# Tuning a minibinder against a bacterial phosphoesterase

Target phosphoesterase: MKIFVISDIHGKLPALETARQRAEEEQPDLVVCCGDFLNHGPRNGIPEGYDPPGTAALLNRFFTDRLLCVRGNCDSEVDQMLLDFPCLQESAAAGIPAKNGTVTRIFFHHGHKEFPAPPGCVVVSGHTHIPLAEWRGGTVFLNPGSISIPKGGSPASYAVLYSGKEQGLEIEVKPLDGRGGAFLRLSVP

Starting binder, 67 residues: HKRSYRAELSRTRTYRGKTNYIYDLFDERTGEYLRIALFNEEGILIAATHNEGSFEDYEDVFEYFSR

A model of the two together, with the target as the first chain:
């Protein structure tokens, strides 16, 4: 099982088109967006190629079949009016089974609010536009970065999570432009 | 912690020969919309959402992720 994770689109249509191409290459079972779909956000500049209506149309056409999402701080009822899938839920969860039948629990939230999680899970967030994959105690924290407005000197990026060979799962953060392969990797036992 | 749900099939989506069943779940007592639940063709829960942002909101469905 493979999950493709993006976040912080902010209405940048060319970035979402590229993300669609990456998703077609990765062949995921699920696509998750950690929020901030259409609005550029008052603290960001307007991204090149900003097109909220076009971004909504692409989401509705190519992502609704497998898309799961959570509400970002820039998402509101106006955004929901444009999207054919529920986009205002505060959290999501998934389970990735390993070959031995064990299931790794994964929680998704945007990251503008705290999400305390128990040990032995993966917590996925966006919001900062800075990719990361690291252990904090017994919990793994993942941020796919922003496909549109990368910060902290990071590339535009996405993440994939997939079943480990025997147990657990593998995490990769990859550049959106497809060059150089994963620049963050983490194995969860 | 368990809730009684009323489930409504919202859509089916087929991608590369795999079909997911997407349900809207409502609180049976109040009628409140609570979450989406995604099941694969084998009837296994693969993902869910919640209107609240806490891992405790998933305790009643976690048994369906791991058998």
């Amino acid at each position: 099982m493979k999950i493709f994770v993006i976040s912080d689109i902010h209405g940048k249509l060319p970035a979402l088109e590229t993300a669609r191409q990456r998703a077609e290459e990765e062949q995921p079972d699920l696509v998750v967006c950690c929020g901030d779909f259409l609005n550029h956000g008052p603290r960001n500049g307007i991204p090149e190629g900003y097109d909220p209506p076009g971004t909504a149309a692409l989401l509705n056409r190519f992502f609704t079949d497998r898309l799961l999402c959570v509400r970002g701080n820039c998402d509101s009822e106006v955004d929901q009016m444009l999207l054919d899938f529920p986009c205002l839920q505060e959290s999501a969860a998934a389970g990735i089974p390993a070959k031995n039948g064990t299931v790794t629990r994964i929680f998704f939230h945007h990251g503008h609010k705290e999400f305390p999680a128990p040990p032995g899970c993966v917590v996925v967030s966006g919001h900062t536009h800075i990719p990361l994959a690291e252990w904090r105690g017994g919990t793994v924290f993942l941020n796919p970065g922003s496909i549109s407005i990368p910060k902290g000197g990071s590339p535009a990026s996405y993440a994939v999570l997939y079943s480990g060979k025997e147990q657990g799962l593998e995490i990769e953060v990859k550049p959106l432009d497809g060059r150089g392969g994963a620049f963050l990797r983490l194995s969860v036992p | 912690h368990k809730r009684s749900y009323r489930a409504e099939l919202s859509r089916t989506r087929t991608y590369r020969g795999k079909t997911n069943y997407i349900y809207d779940l409502f609180d049976e007592r109040t009628g409140e919309y609570l979450r989406i639940a995604l099941f694969n063709e084998e009837g296994i829960l693969i993902a869910a959402t919640h209107n609240e942002g806490s891992f405790e909101d998933y305790e009643d469905v976690f048994e369906y992720f791991s058998r």

The binder's fourth strand pairs with the target strand running from Glu90 to Gly95. Its helix lies against target Arg105, Phe107, Phe115 and Pro118, while its first two strands and their connecting loop reach target Gln27, Asp29, Asp65 and Arg66.

All structures and binding effects here are computed, not measured. Each change is made in the binder and compared with the current lead, initially the starting design.

## 1. Tyrosine 58 to leucine

Could you tell me whether changing tyrosine 58 to leucine improves affinity?

Prediction: No, affinity is steady, and the lead stays. Leucine keeps this helix position's packing against target Ser91, Ala92, Ala93 and Phe107 but loses the hydrogen bonds to the first two. A new salt bridge from binder Glu59 to target Arg105 may compensate.

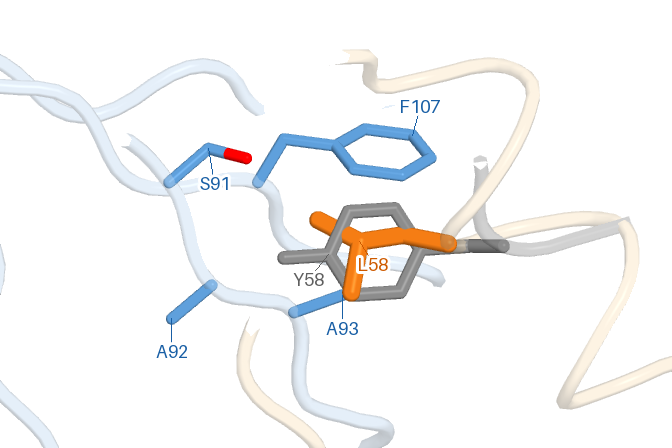
Tyrosine 58 (gray) to leucine (orange), with target Ser91, Ala92, Ala93 and Phe107 in blue. Only one of the repeated predictions is pictured each time, with dashes for its possible hydrogen bonds; the text follows the consensus of the predictions, so the two can differ.

## 2. Alanine 48 to tryptophan

Does changing alanine 48 to tryptophan leave the target bound more firmly?

Prediction: No, less firmly. In the fourth strand, Ala48 shares a backbone hydrogen bond with target Ala93. The variant cannot be placed reliably, which suggests that the bulky ring interferes with strand pairing.

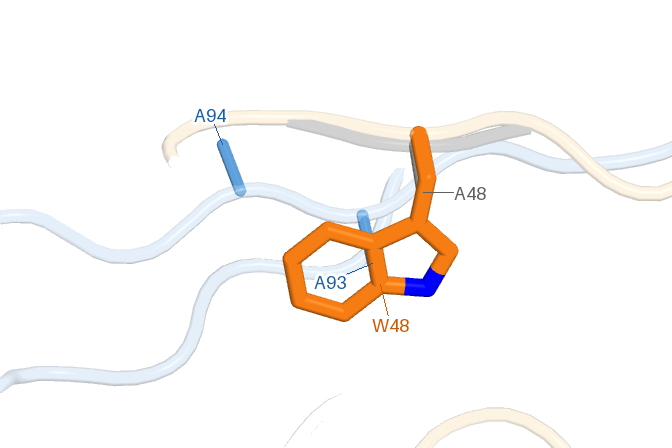
Alanine 48 to tryptophan, with target Ala93 and Ala94.

## 3. Alanine 47 to leucine

How would you describe the impact on binding of alanine 47 to leucine?

Prediction: Negative, most likely. Ala47, also in the pairing strand, rests its methyl group on target Ala94. With leucine the binding arrangement becomes uncertain, perhaps because a longer side chain lacks room.

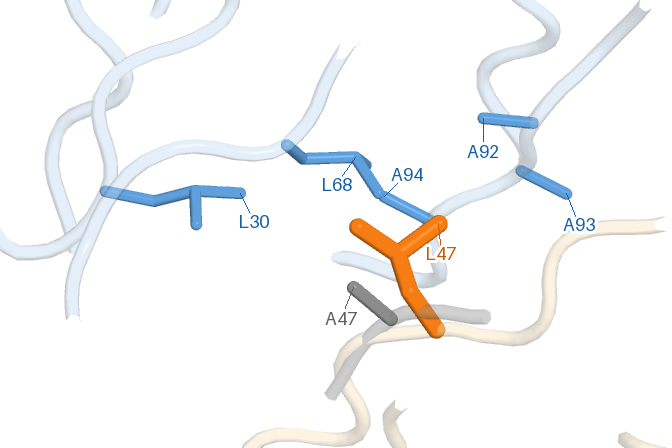
Alanine 47 to leucine, with target Leu30, Leu68 and Ala94.

## 4. Asparagine 20 to valine

Is the asparagine 20 to valine variant worth pursuing?

Prediction: No, it binds far worse. Asn20, in the second strand, only grazes target Asp29, and the variant has no dependable placement. So faint a contact does not explain so large a loss.

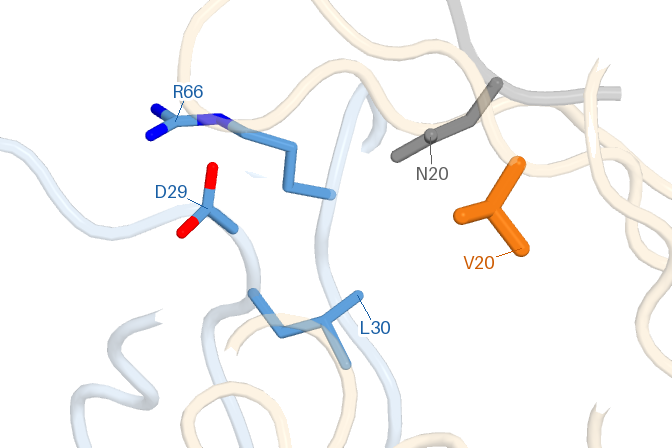
Asparagine 20 to valine, overlaid on the earlier design's pose, with target Asp29, Leu30 and Arg66.

## 5. Phenylalanine 62 to glutamate

How should the phenylalanine 62 to glutamate variant rank in binding?

Prediction: Below the current lead. From the helix, Phe62 leans against target Arg105 and Phe107. Glutamate could in principle pair with that arginine, but no trustworthy arrangement emerges to show what it does.

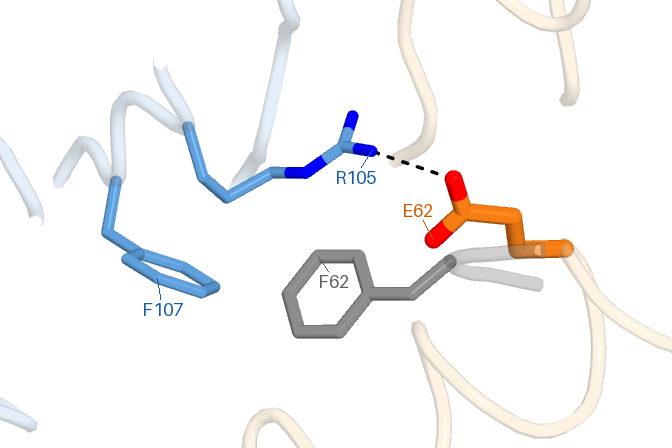
Phenylalanine 62 to glutamate, with target Arg105 and Phe107.

## 6. Phenylalanine 62 to aspartate

Should I expect phenylalanine 62 to aspartate to leave binding intact, or alter it?

Prediction: Leave it intact, so the lead keeps phenylalanine. Aspartate trades the ring's packing for a salt bridge with target Arg105, and binder Phe55 and Phe65 gain contacts. Since glutamate carries the same charge and fares worse, side-chain length probably matters.

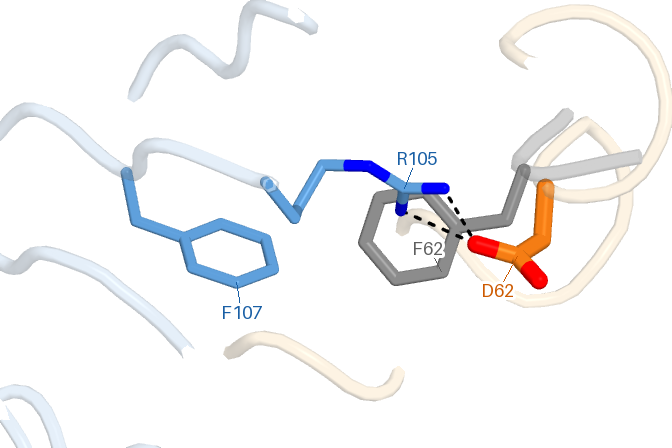
Phenylalanine 62 to aspartate, with target Arg105 and Phe107.

## 7. Tyrosine 58 to isoleucine

Does changing tyrosine 58 to isoleucine improve affinity?

Prediction: No, affinity holds steady, and tyrosine stays. Isoleucine loses the hydrogen bonds and keeps only the packing against target Ala93. As with leucine, binder Glu59 forms a salt bridge with target Arg105, possibly offsetting the loss.

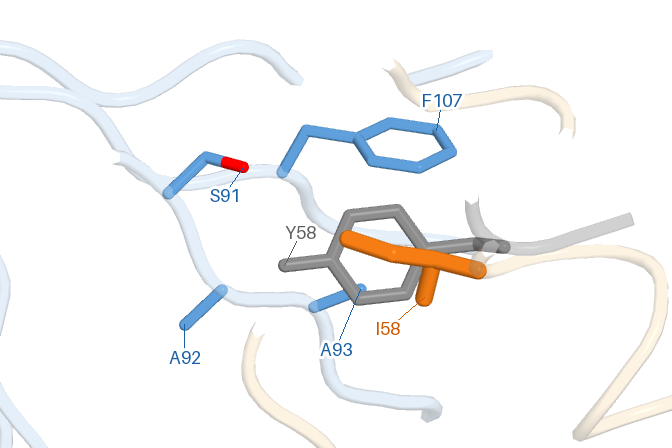
Tyrosine 58 to isoleucine, with target Ser91, Ala92, Ala93 and Phe107.

## 8. Alanine 47 to valine

I'm curious: is the target held more firmly after changing alanine 47 to valine?

Prediction: No, less firmly. Alanine fits against target Ala94, whereas the valine variant finds no convincing position. Even a small branched side chain seems too much here.

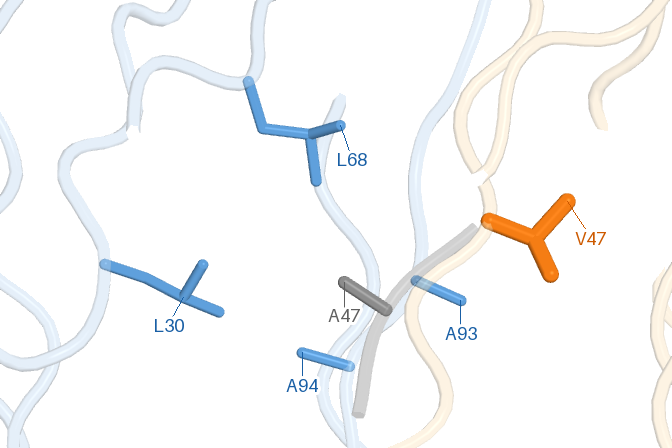
Alanine 47 to valine, overlaid on the earlier design's pose, with target Leu30, Leu68 and Ala94.

## 9. Serine 54 to phenylalanine

What impact does serine 54 to phenylalanine have on binding?

Prediction: Negligible, most likely, so serine stays. This loop residue brushes target Ser91 and Phe115, and phenylalanine makes no lasting contact. An aromatic neighbour on the target does not guarantee that a new ring will stack.

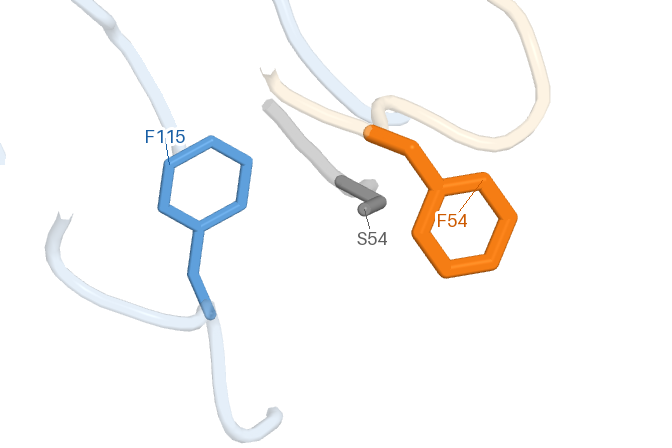
Serine 54 to phenylalanine, with target Phe115.

## 10. Glycine 53 to asparagine

Is the glycine 53 to asparagine variant worth pursuing?

Prediction: Yes, it binds better and becomes the current lead. The loop glycine only skims target Glu90, Ser91, Glu114 and Phe115. Asparagine hydrogen-bonds to the Glu114 backbone and lies against Phe115, so its compact amide probably anchors the loop.

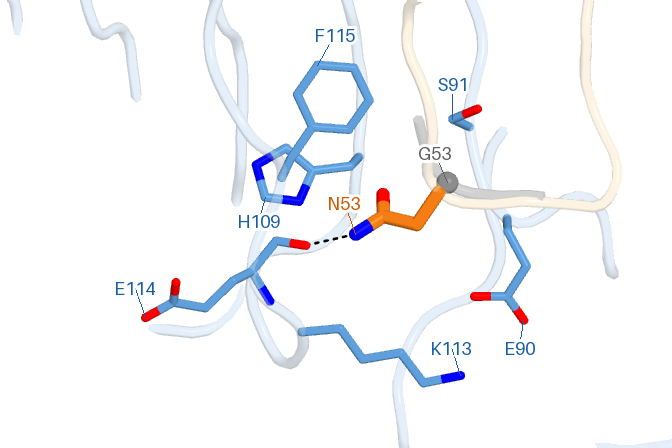
Glycine 53 to asparagine, with target Glu90, Ser91, Glu114 and Phe115.

## 11. Alanine 47 to isoleucine

Where does the alanine 47 to isoleucine variant rank in binding?

Prediction: Far below the current lead. The binder shifts, and residue 47, formerly against target Ala94, takes over binder Ala48's backbone bond to target Ala93. Binder Leu45 likewise replaces Ile46 opposite target Gly95. The strand apparently slips by one residue to accommodate the bulk, consistent with leucine and valine also faring poorly.

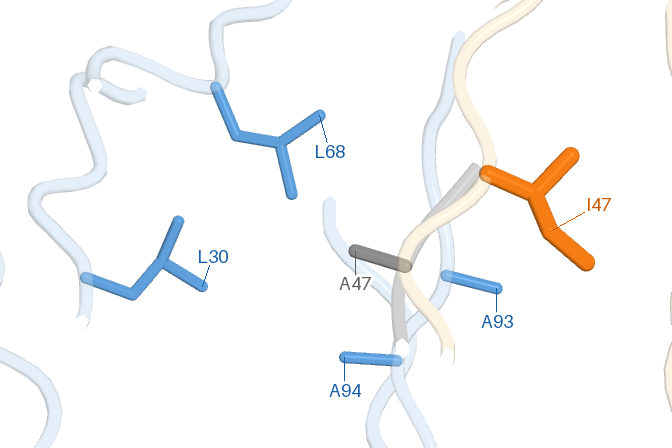
Alanine 47 to isoleucine, with target Leu30, Leu68, Ala93 and Ala94.

## 12. Arginine 11 to histidine

Will arginine 11 to histidine leave binding intact, or alter it?

Prediction: Leave it intact, and the lead stays. Arg11, in the first strand, hardly reaches target Thr64, and histidine finds no stable partner. Binder Thr49 loses its contact with target Leu68 at no evident cost.

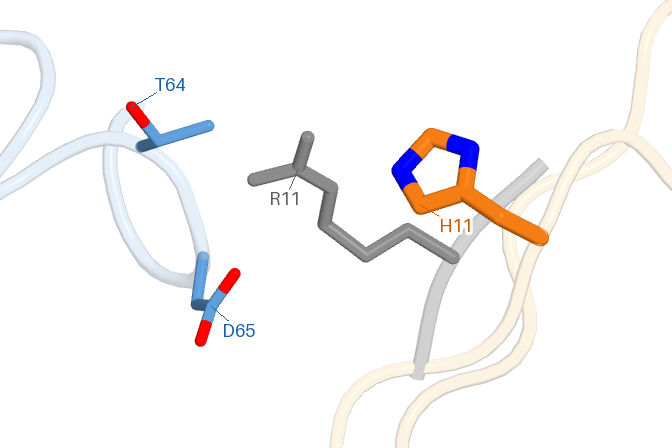
Arginine 11 to histidine, with target Thr64 and Asp65.

## 13. Tyrosine 58 to tryptophan

Could you tell me whether tyrosine 58 to tryptophan improves affinity?

Prediction: No, affinity drops. Tryptophan still covers target Ser91, Ala92, Ala93 and Phe107 but lacks tyrosine's hydrogen bonds. Leucine and isoleucine lose those harmlessly, so the cause may be the larger ring, or that binder Glu59 gains no compensating salt bridge here.

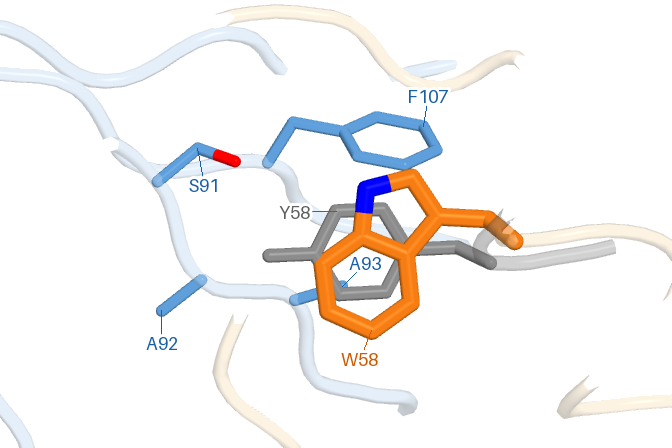
Tyrosine 58 to tryptophan, with target Ser91, Ala92, Ala93 and Phe107.

## 14. Arginine 16 to leucine

Does arginine 16 to leucine leave the target bound more firmly?

Prediction: No, just as firmly, so arginine stays. This loop residue lies along target Gln27 and hydrogen-bonds to its backbone, while leucine merely brushes target Gln27 and Pro28. The bond seems to contribute little, perhaps because water competes for it.

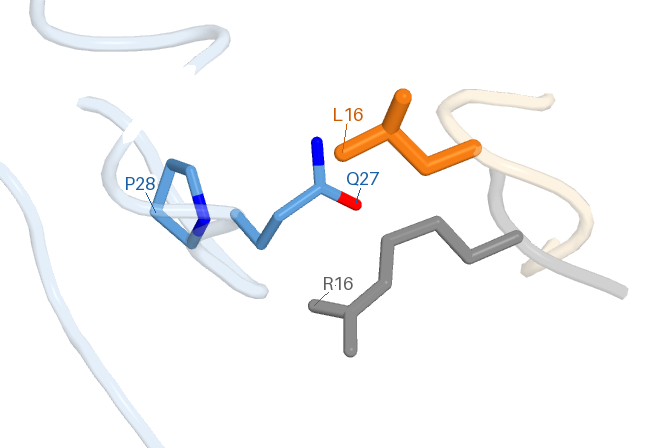
Arginine 16 to leucine, with target Gln27 and Pro28.

## 15. Arginine 35 to glycine

How would you describe the impact on binding of arginine 35 to glycine?

Prediction: Strongly positive, most likely, making this the current lead. Arg35, in the third strand, has no persistent target contact, and glycine scarcely meets target Gln89. The new contacts lie elsewhere: binder Ile36 reaches target Leu68, and binder Asn51 hydrogen-bonds to target Gln89. Removing a long, charged side chain may let the sheet settle closer.

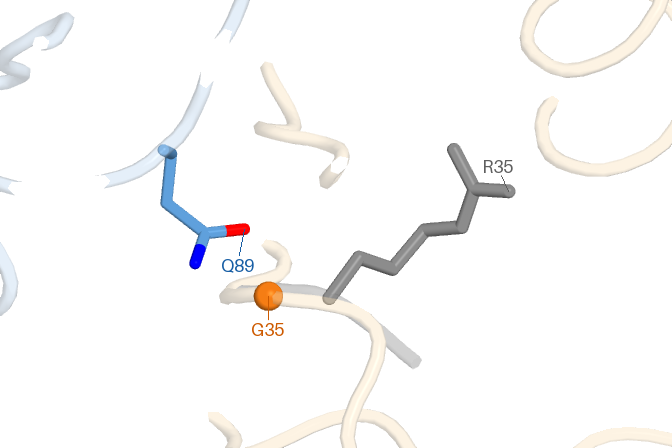
Arginine 35 to glycine, with target Gln89.

## 16. Asparagine 53 to tyrosine

Is the asparagine 53 to tyrosine variant worth pursuing?

Prediction: No, it binds far worse. Tyrosine gives up the bond to the target Glu114 backbone, though it touches target Glu90, His109, Glu114 and Phe115 and hydrogen-bonds to His109 and the Lys113 backbone. Meanwhile binder Ile46 loses its backbone bond to target Gly95, and binder Ile36 and Tyr58 lose contact with target Pro86 and Phe115, respectively. Fitting the ring locally seems to disturb the wider interface.

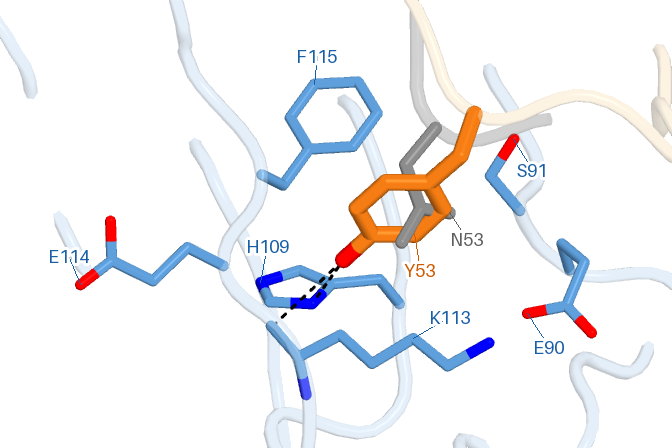
Asparagine 53 to tyrosine, with target Glu90, His109, Lys113, Glu114 and Phe115.

## 17. Phenylalanine 55 to alanine

How should the phenylalanine 55 to alanine variant rank in binding?

Prediction: Above the current lead, which it replaces. Both side chains reach from the helix to target Phe107 and Pro118, so the contacts do not explain the gain. A methyl group may simply fit with less strain.

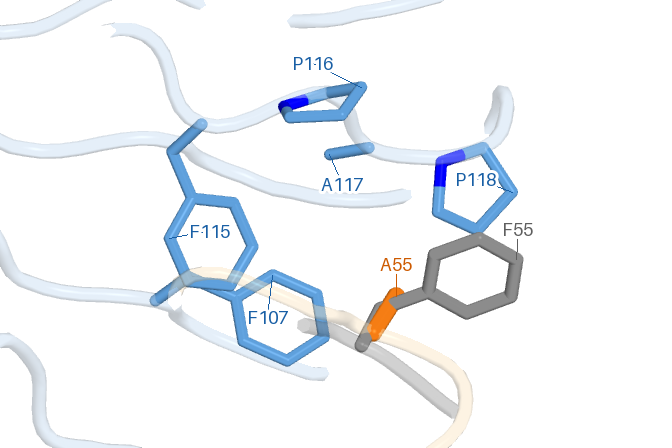
Phenylalanine 55 to alanine, with target Phe107, Phe115 and Pro118.

## What this target wants from a binder

The best design overall: HKRSYRAELSRTRTYRGKTNYIYDLFDERTGEYLGIALFNEEGILIAATHNENSAEDYEDVFEYFSR

It carries glycine 53 to asparagine, arginine 35 to glycine and phenylalanine 55 to alanine, and is predicted to bind far better than the start.

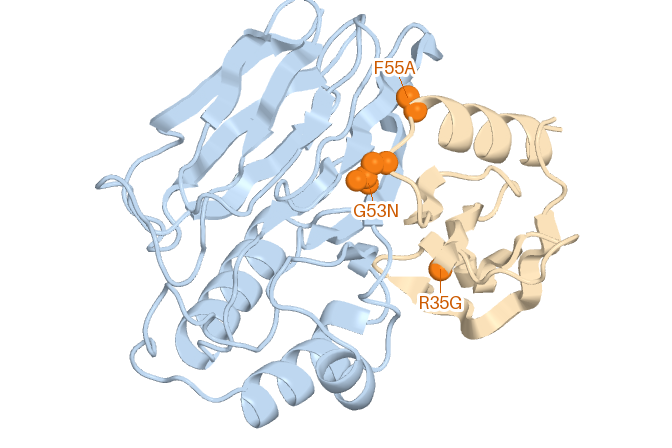
The final complex, with the target pale blue, the binder pale orange and the changed side chains as orange spheres.

The predictions favor undisturbed backbone pairing of binder Ile46, Ala48 and His50 with the target strand from Glu90 to Gly95. Alanine is preferred at binder positions 47 and 48, where every larger replacement tried does worse.

Around that strand, they favor small side chains: glycine at binder position 35 near target Gln89, alanine at 55 against target Phe107 and Pro118, and a compact amide at 53 to bond with the target Glu114 backbone.

In the binder's helix, Tyr58 and Phe62 supply aromatic packing, though leucine or isoleucine at 58 and aspartate at 62 are predicted to serve about as well. Binder positions 11, 16 and 54 tolerate the changes tried. The predictions argue against tryptophan at 58, glutamate at 62, valine at 20 and tyrosine at 53, whose extra local contacts come with a loss of strand pairing.